# A minibinder against an Actinomycetes L,D-transpeptidase

The starting design is a 63-residue minibinder whose β-sheet sits against strands and loops of an L,D-transpeptidase from Actinomycetes.

Target sequence, possibly one domain of the enzyme: MTQAELARCPAESVACVDLAAHTAWLQRDGEVLTGPVEMLPGADTFKRPPGPDSSATPTGSFHVLRKDKDGYSTEFHEPMNHAVYFAPGGIAFHEGSLTTSSNGCIHLSAADATTFFDTLRIGDGVTVF

Starting binder: MSKYRVWLSNGDSYDADSLEEVLEIVEEYVEDEDELVVIEFFGPDGSSNYKYMTKKEVKELVQ

The two are predicted to dock like this:
Amino acid sequence: MTQAELARCPAESVACVDLAAHTAWLQRDGEVLTGPVEMLPGADTFKRPPGPDSSATPTGSFHVLRKDKDGYSTEFHEPMNHAVYFAPGGIAFHEGSLTTSSNGCIHLSAADATTFFDTLRIGDGVTVF
Amino acid sequence: MSKYRVWLSNGDSYDADSLEEVLEIVEEYVEDEDELVVIEFFGPDGSSNYKYMTKKEVKELVQ
């Protein structure tokens, strides 16, 4: 992971997501604890304003809203195991396919989703760039 | 032309015209005391910004 990439995630953020690289990591006070790991974001990962039917993962500064170990999205008809919600519209990290795009959530492997769930706490900063 | 929007973690949203209405929505739909909600504040020019708040913080805005 490059110094330029690390610098894009503020030290106060605990989770970092690089949409272009399809990677995410966990850090504390700017020091990487876990990752980078593979993730798969929403179908339209190019950075542009979302439309009414957009499934792009939003960029910006977010915070963990809620956690649900055995989550389910009624809107997307999708299991969301080890879900860590962080953005408006039900956007979360959760266990999911690394080959089939989401509707804006960030899919992680089962092992990595568990690590993110166990590490992240409500209020922790999440930066997506 | 609402002044506020409350975003729930499941993706649902509710419009409100006062902070008292925002609090009513939060108290009805947000179960966990330490859970955060996202409140969208609309400006007169059509702009908006988001704030992450607990139920306690929303209550403090109403006071």

On the binder's third strand, Leu36 forms a backbone-to-backbone hydrogen bond with target Leu65. Binder Trp7, Val38 and Tyr50 gather around target Pro88, binder Tyr52 lies against target Phe62, His63 and Leu65, and binder Ser9 and Glu35 meet target Arg66.

All structures and outcomes here come from computational prediction, not from measurement. Each variant is compared with its parent, the best design up to that point.

## 1. Ser9Ala, Tyr50Met and Lys56Arg

Binder Ser9, in a loop, hydrogen-bonds to target Arg66 and touches Tyr85. Binder Tyr50, on the fourth strand, rests on target Pro88, while Lys56, in the binder's second helix, has no steady contact. Together the replacements are predicted to improve binding greatly, and this variant becomes the parent.

Ala9 gives up the hydrogen bond but touches target Leu65 as well as Arg66 and Tyr85. Met50 stays on Pro88, Arg56 makes no steady contact, and binder Trp7 loses touch with target Gly89. Better nonpolar packing may contribute, though no single replacement can be credited.

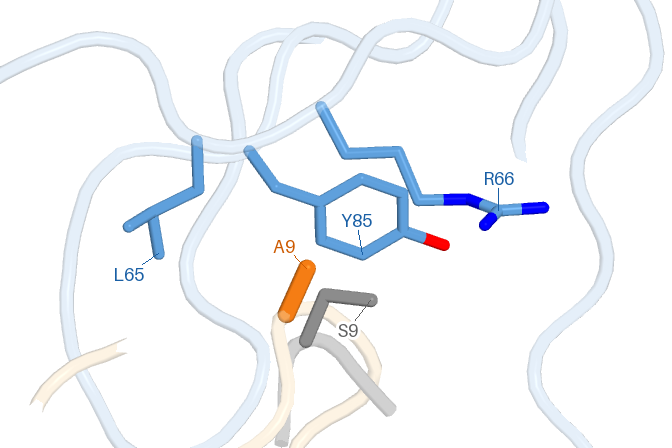
Ser9Ala, with the old side chain in gray, the new one in orange, and target Leu65, Arg66 and Tyr85 in blue. Each close-up shows one of several predicted models, with close polar atoms joined by dashes; the text goes by what most predictions agree on, which may be fewer bonds.

## 2. Lys51Glu

Lys51, on the binder's fourth strand, makes no lasting target contact. The predicted effect is negative, so lysine stays.

Glu51 makes none either, but binder Ala9 loses target Tyr85, and binder Glu35 loses its packing and salt bridge with target Arg66. The charge reversal may shift the binder indirectly.

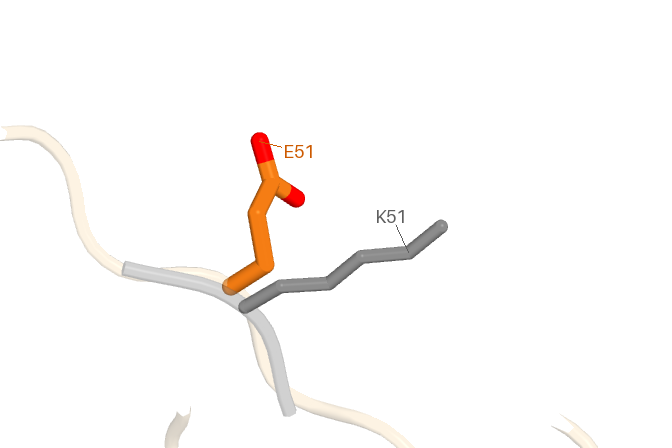
Lys51Glu, with no target residue close enough to draw.

## 3. Glu27Leu

Glu27 lies in the binder's first helix and does not engage the target. The modelled interface improves, and Leu27 is carried forward.

Leucine gains no target contact to explain this. It may favor the helix or its packing within the binder.

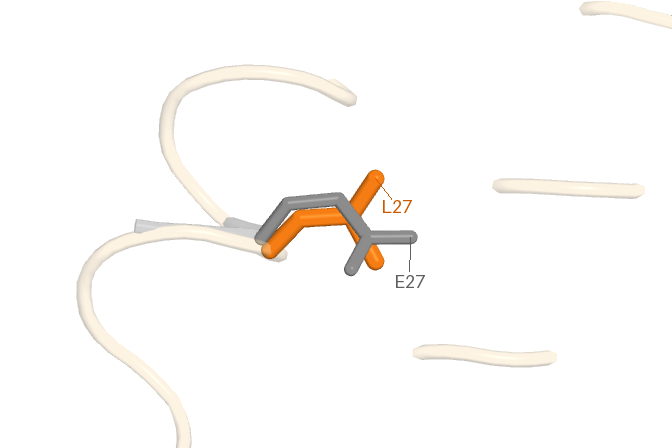
Glu27Leu, with no target residue in drawing range.

## 4. Trp7Tyr

In the current parent, Trp7 on the first strand touches target Pro88 and Gly89. The replacement is predicted to be tolerated, with essentially no change, and the parent keeps tryptophan.

Tyr7 touches only Pro88. Aromatic rings pack well against proline, and either ring seems sufficient here.

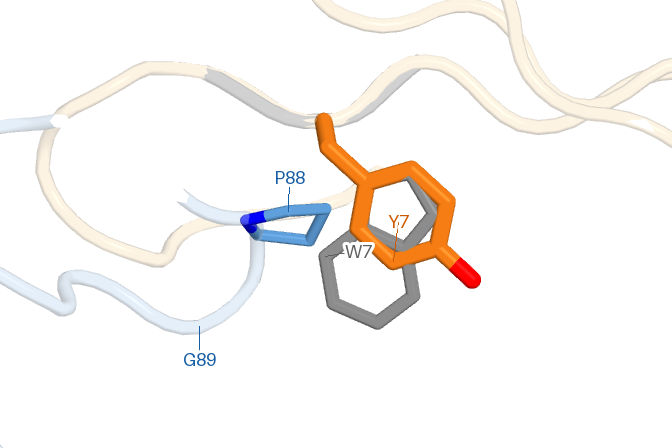
Trp7Tyr beside target Pro88 and Gly89.

## 5. Trp7Ala, Glu35Asn and Leu36Lys

Binder Trp7 covers target Pro88 and Gly89, loop residue Glu35 pairs with target Arg66, and Leu36 lies against target Leu65 and Ile122. The combination is predicted to be severely damaging and is dropped.

No reliable pose emerges. Removing a ring and a salt bridge while putting charge on a nonpolar patch could each contribute.

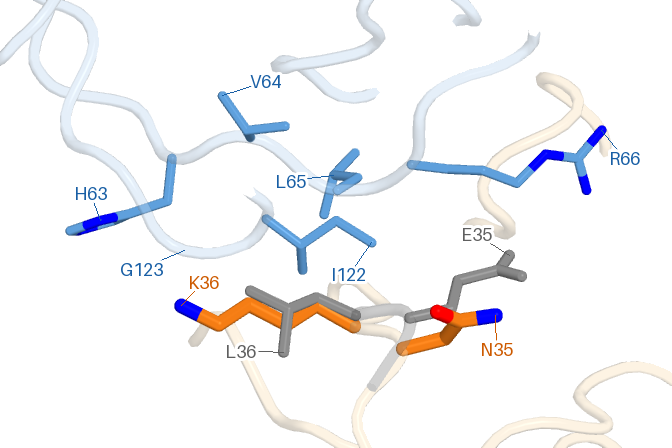
Leu36Lys and Glu35Asn laid onto the parent's pose, near target Leu65, Arg66 and Ile122.

## 6. Phe41Lys

Phe41, on the binder's third strand, has no steady contact with the target. Lysine here is predicted to weaken binding greatly and is not kept.

Lys41 also stays off the target, yet binder Leu36 loses its contact with target Ile122. Phenylalanine may support the fold that positions this strand.

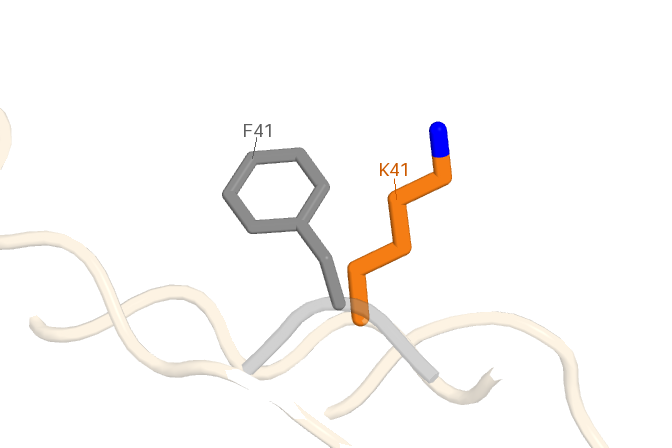
Phe41Lys, with no target residue near enough to show.

## 7. Ala9Gly, Glu35Val and Leu36Phe

Binder Ala9 touches target Leu65, Arg66 and Tyr85, Glu35 supplies the salt bridge, and Leu36 contacts target Leu65 and Ile122. The modelled interface deteriorates sharply, and the parent stands.

Gly9 has only a hydrogen bond from its backbone to Arg66, and Val35 has no steady contact. Phe36 meets target His63 and Gly123, without the backbone bond to Leu65. This suggests a displaced strand, though the three effects cannot be separated.

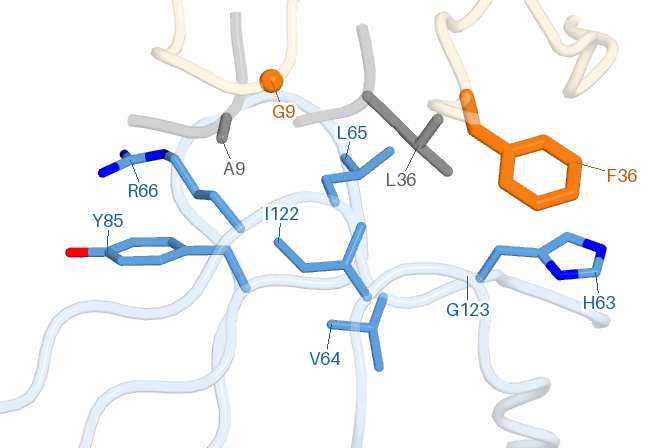
Leu36Phe and Ala9Gly with target His63, Leu65, Arg66, Tyr85, Ile122 and Gly123.

## 8. Ala9Val

Binder Ala9 nestles among target Leu65, Arg66 and Tyr85. Valine is predicted to impair binding severely, so alanine remains.

Val9 loses that packing and only hydrogen-bonds to Arg66 through its backbone. The binder's Glu35 salt bridge and Leu36 backbone bond also disappear. A branched side chain probably does not fit and pushes neighboring contacts apart.

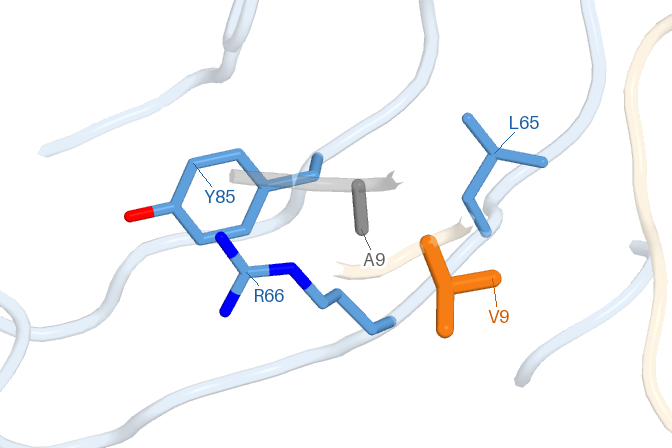
Ala9Val beside target Leu65, Arg66 and Tyr85.

## 9. Glu35Ala, Met50Ile and Tyr52Ile

Binder Glu35 pairs with target Arg66, and Met50 touches target Pro88. Tyr52, on the binder's fourth strand, lies against target Phe62, His63 and Leu65 and hydrogen-bonds to the Phe86 backbone. The predicted effect is strongly negative, and the variant is set aside.

The binder cannot be placed with confidence. Alanine cannot form the salt bridge, and isoleucine lacks tyrosine's ring and hydroxyl, so several losses may add up.

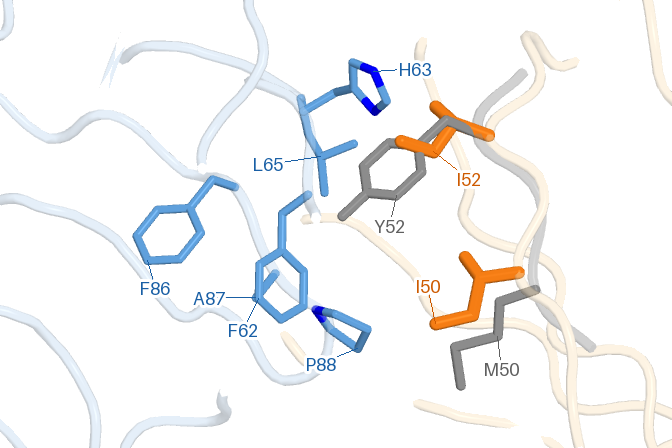
Tyr52Ile and Met50Ile with target Phe62, His63, Leu65, Phe86 and Pro88.

## 10. Val37Pro

Val37, on the binder's third strand, only grazes target Leu65. Proline is predicted to be highly damaging and is rejected.

The pose becomes uncertain. Proline lacks an amide hydrogen and restricts the backbone, so it likely distorts the strand carrying binder Leu36 and Val38.

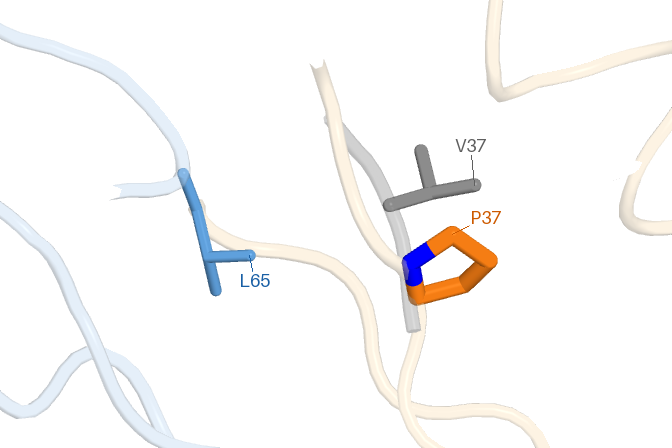
Val37Pro next to target Leu65.

## 11. Gly11Asp, Glu35Leu and Val38Ala

Gly11, on the binder's second strand, brushes target Gly89 and Gly90. Binder Glu35 pairs with target Arg66, and Val38 spans target Leu65 and Pro88. Binding is predicted to weaken greatly, leaving the parent unchanged.

No dependable placement results. Crowding of the target loop by aspartate, loss of the salt bridge and thinner packing from alanine are all plausible causes.

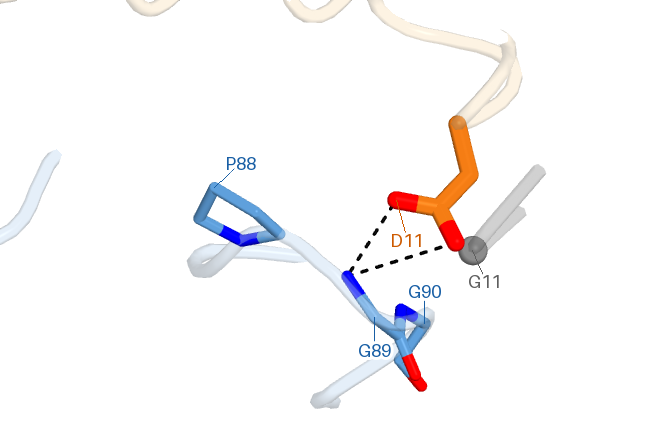
Gly11Asp near target Pro88, Gly89 and Gly90.

## 12. Leu36Tyr, Val37Ala and Val38Lys

These consecutive binder residues all reach target Leu65, Val37 only faintly. Leu36 also touches target Ile122, and Val38 target Pro88. The modelled interface deteriorates severely, and none of the replacements is retained.

The binder's position is unresolved. A lysine between two nonpolar target residues could be costly, but its effect is not isolated.

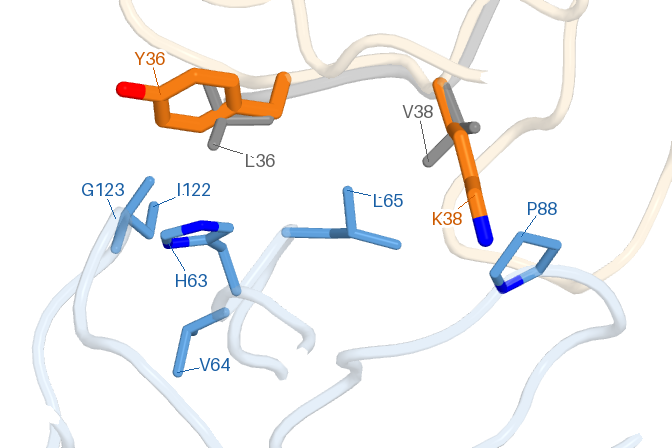
Leu36Tyr and Val38Lys laid onto the parent's pose, near target Leu65, Pro88 and Ile122.

## 13. Leu36Tyr

Binder Leu36 bonds to the backbone of target Leu65 and sits against Leu65 and Ile122. Tyrosine is predicted to impair binding greatly, so leucine stays.

Tyr36 preserves these contacts and adds target Gly123, so the contacts do not explain the result. The larger, more polar side chain may fit this patch less comfortably.

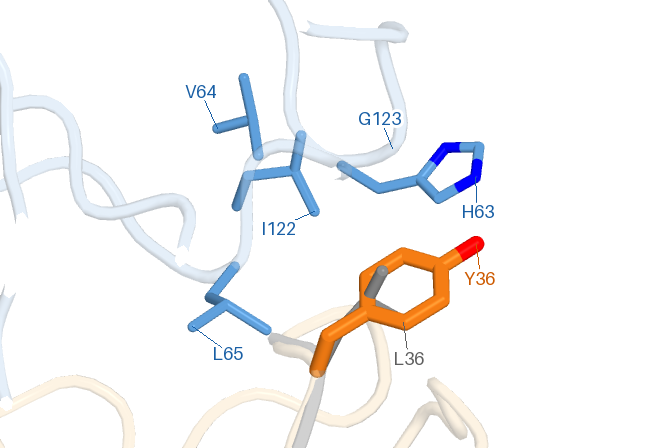
Leu36Tyr with target Leu65, Ile122 and Gly123.

## 14. Thr54Ser

Thr54, on the binder's fourth strand, has no lasting target contact. Serine is predicted to be advantageous and joins the parent.

Ser54 has no steady contact either, leaving the benefit of removing a methyl group unexplained.

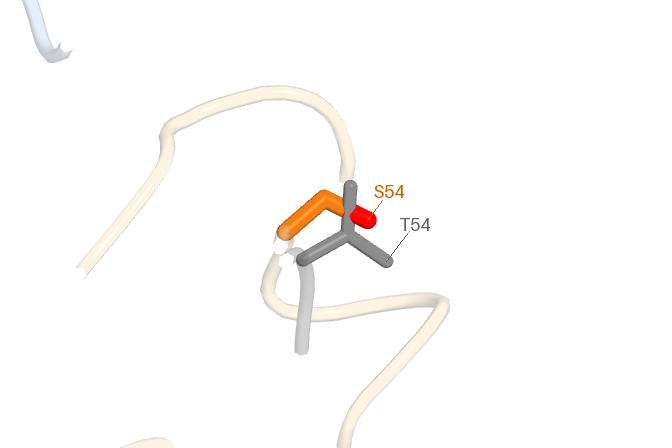
Thr54Ser, with no target residue close enough to appear.

## 15. Asn10Gly, Glu35Val and Leu36Lys

Binder loop residue Asn10 lightly touches target Tyr85 and Gly90, Glu35 pairs with target Arg66, and Leu36 meets target Leu65 and Ile122. The predicted effect is strongly negative, and the parent is kept.

No trustworthy pose is found. As in variant 5, a lost salt bridge and a lysine on a nonpolar patch may be responsible, and glycine could also loosen the loop.

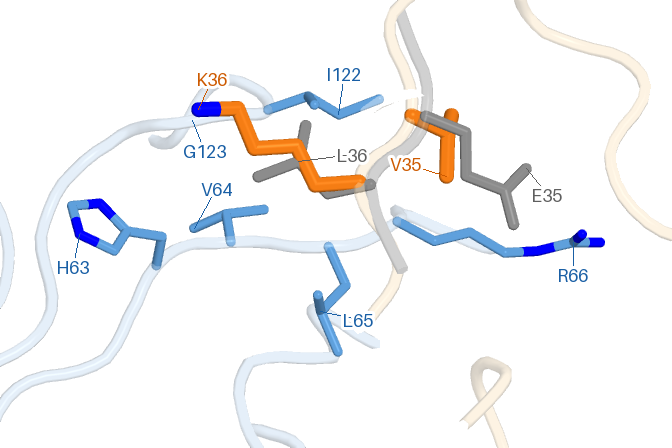
Leu36Lys and Glu35Val laid onto the parent's pose, near target Leu65, Arg66 and Ile122.

## 16. Asp32Met, Asp34Met and Tyr52Leu

Binder loop residues Asp32 and Asp34 skim target Ile122, while Tyr52 engages target Phe62, His63, Leu65 and the Phe86 backbone. The set is predicted to weaken binding sharply and is not adopted.

The binder has no well-defined placement. Leucine cannot reproduce tyrosine's aromatic packing or side-chain hydrogen bond, although the loop changes may also matter.

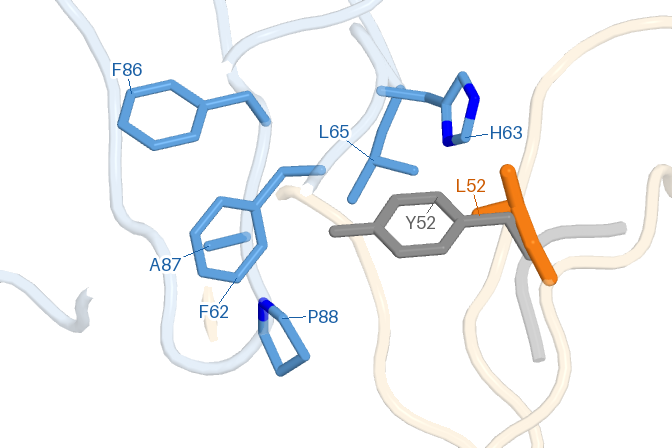
Tyr52Leu with target Phe62, His63, Leu65 and Phe86.

## The resulting design

Variant 14 is the best overall. It carries Ser9Ala, Glu27Leu, Tyr50Met, Thr54Ser and Lys56Arg, has a confidently modelled interface, and is predicted to bind far better than the start.

Final binder: MSKYRVWLANGDSYDADSLEEVLEIVLEYVEDEDELVVIEFFGPDGSSNMKYMSKREVKELVQ

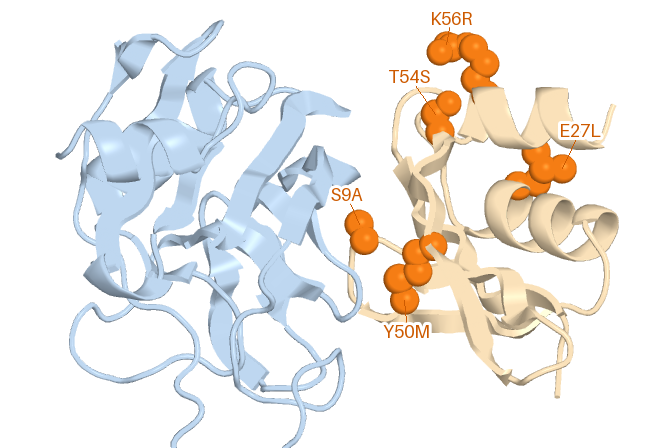
The final complex, with the target in pale blue, the binder in pale orange and side chains that differ from the start as orange spheres.

## What this target wants

The predictions favor a binder strand bonded to the backbone of target Leu65, with leucine at binder position 36 against target Leu65 and Ile122. A small side chain at position 9, alanine in the best design, suits the space by target Arg66 and Tyr85. Target Pro88 is covered by binder Val38, Met50 and an aromatic residue at position 7, either tryptophan or tyrosine.

The favored designs also keep binder Glu35 opposite target Arg66, and binder Tyr52 with its ring packing and hydrogen bond to the target Phe86 backbone. Positions 35, 38, 50 and 52 change only in combinations, so their individual requirements are less certain.

The predictions argue against valine at binder position 9, tyrosine at 36, proline at 37, lysine at 41 and glutamate at 51, and more tentatively against phenylalanine or lysine at 36. They favor compact nonpolar packing on a well-supported sheet, where even residues away from the target can matter.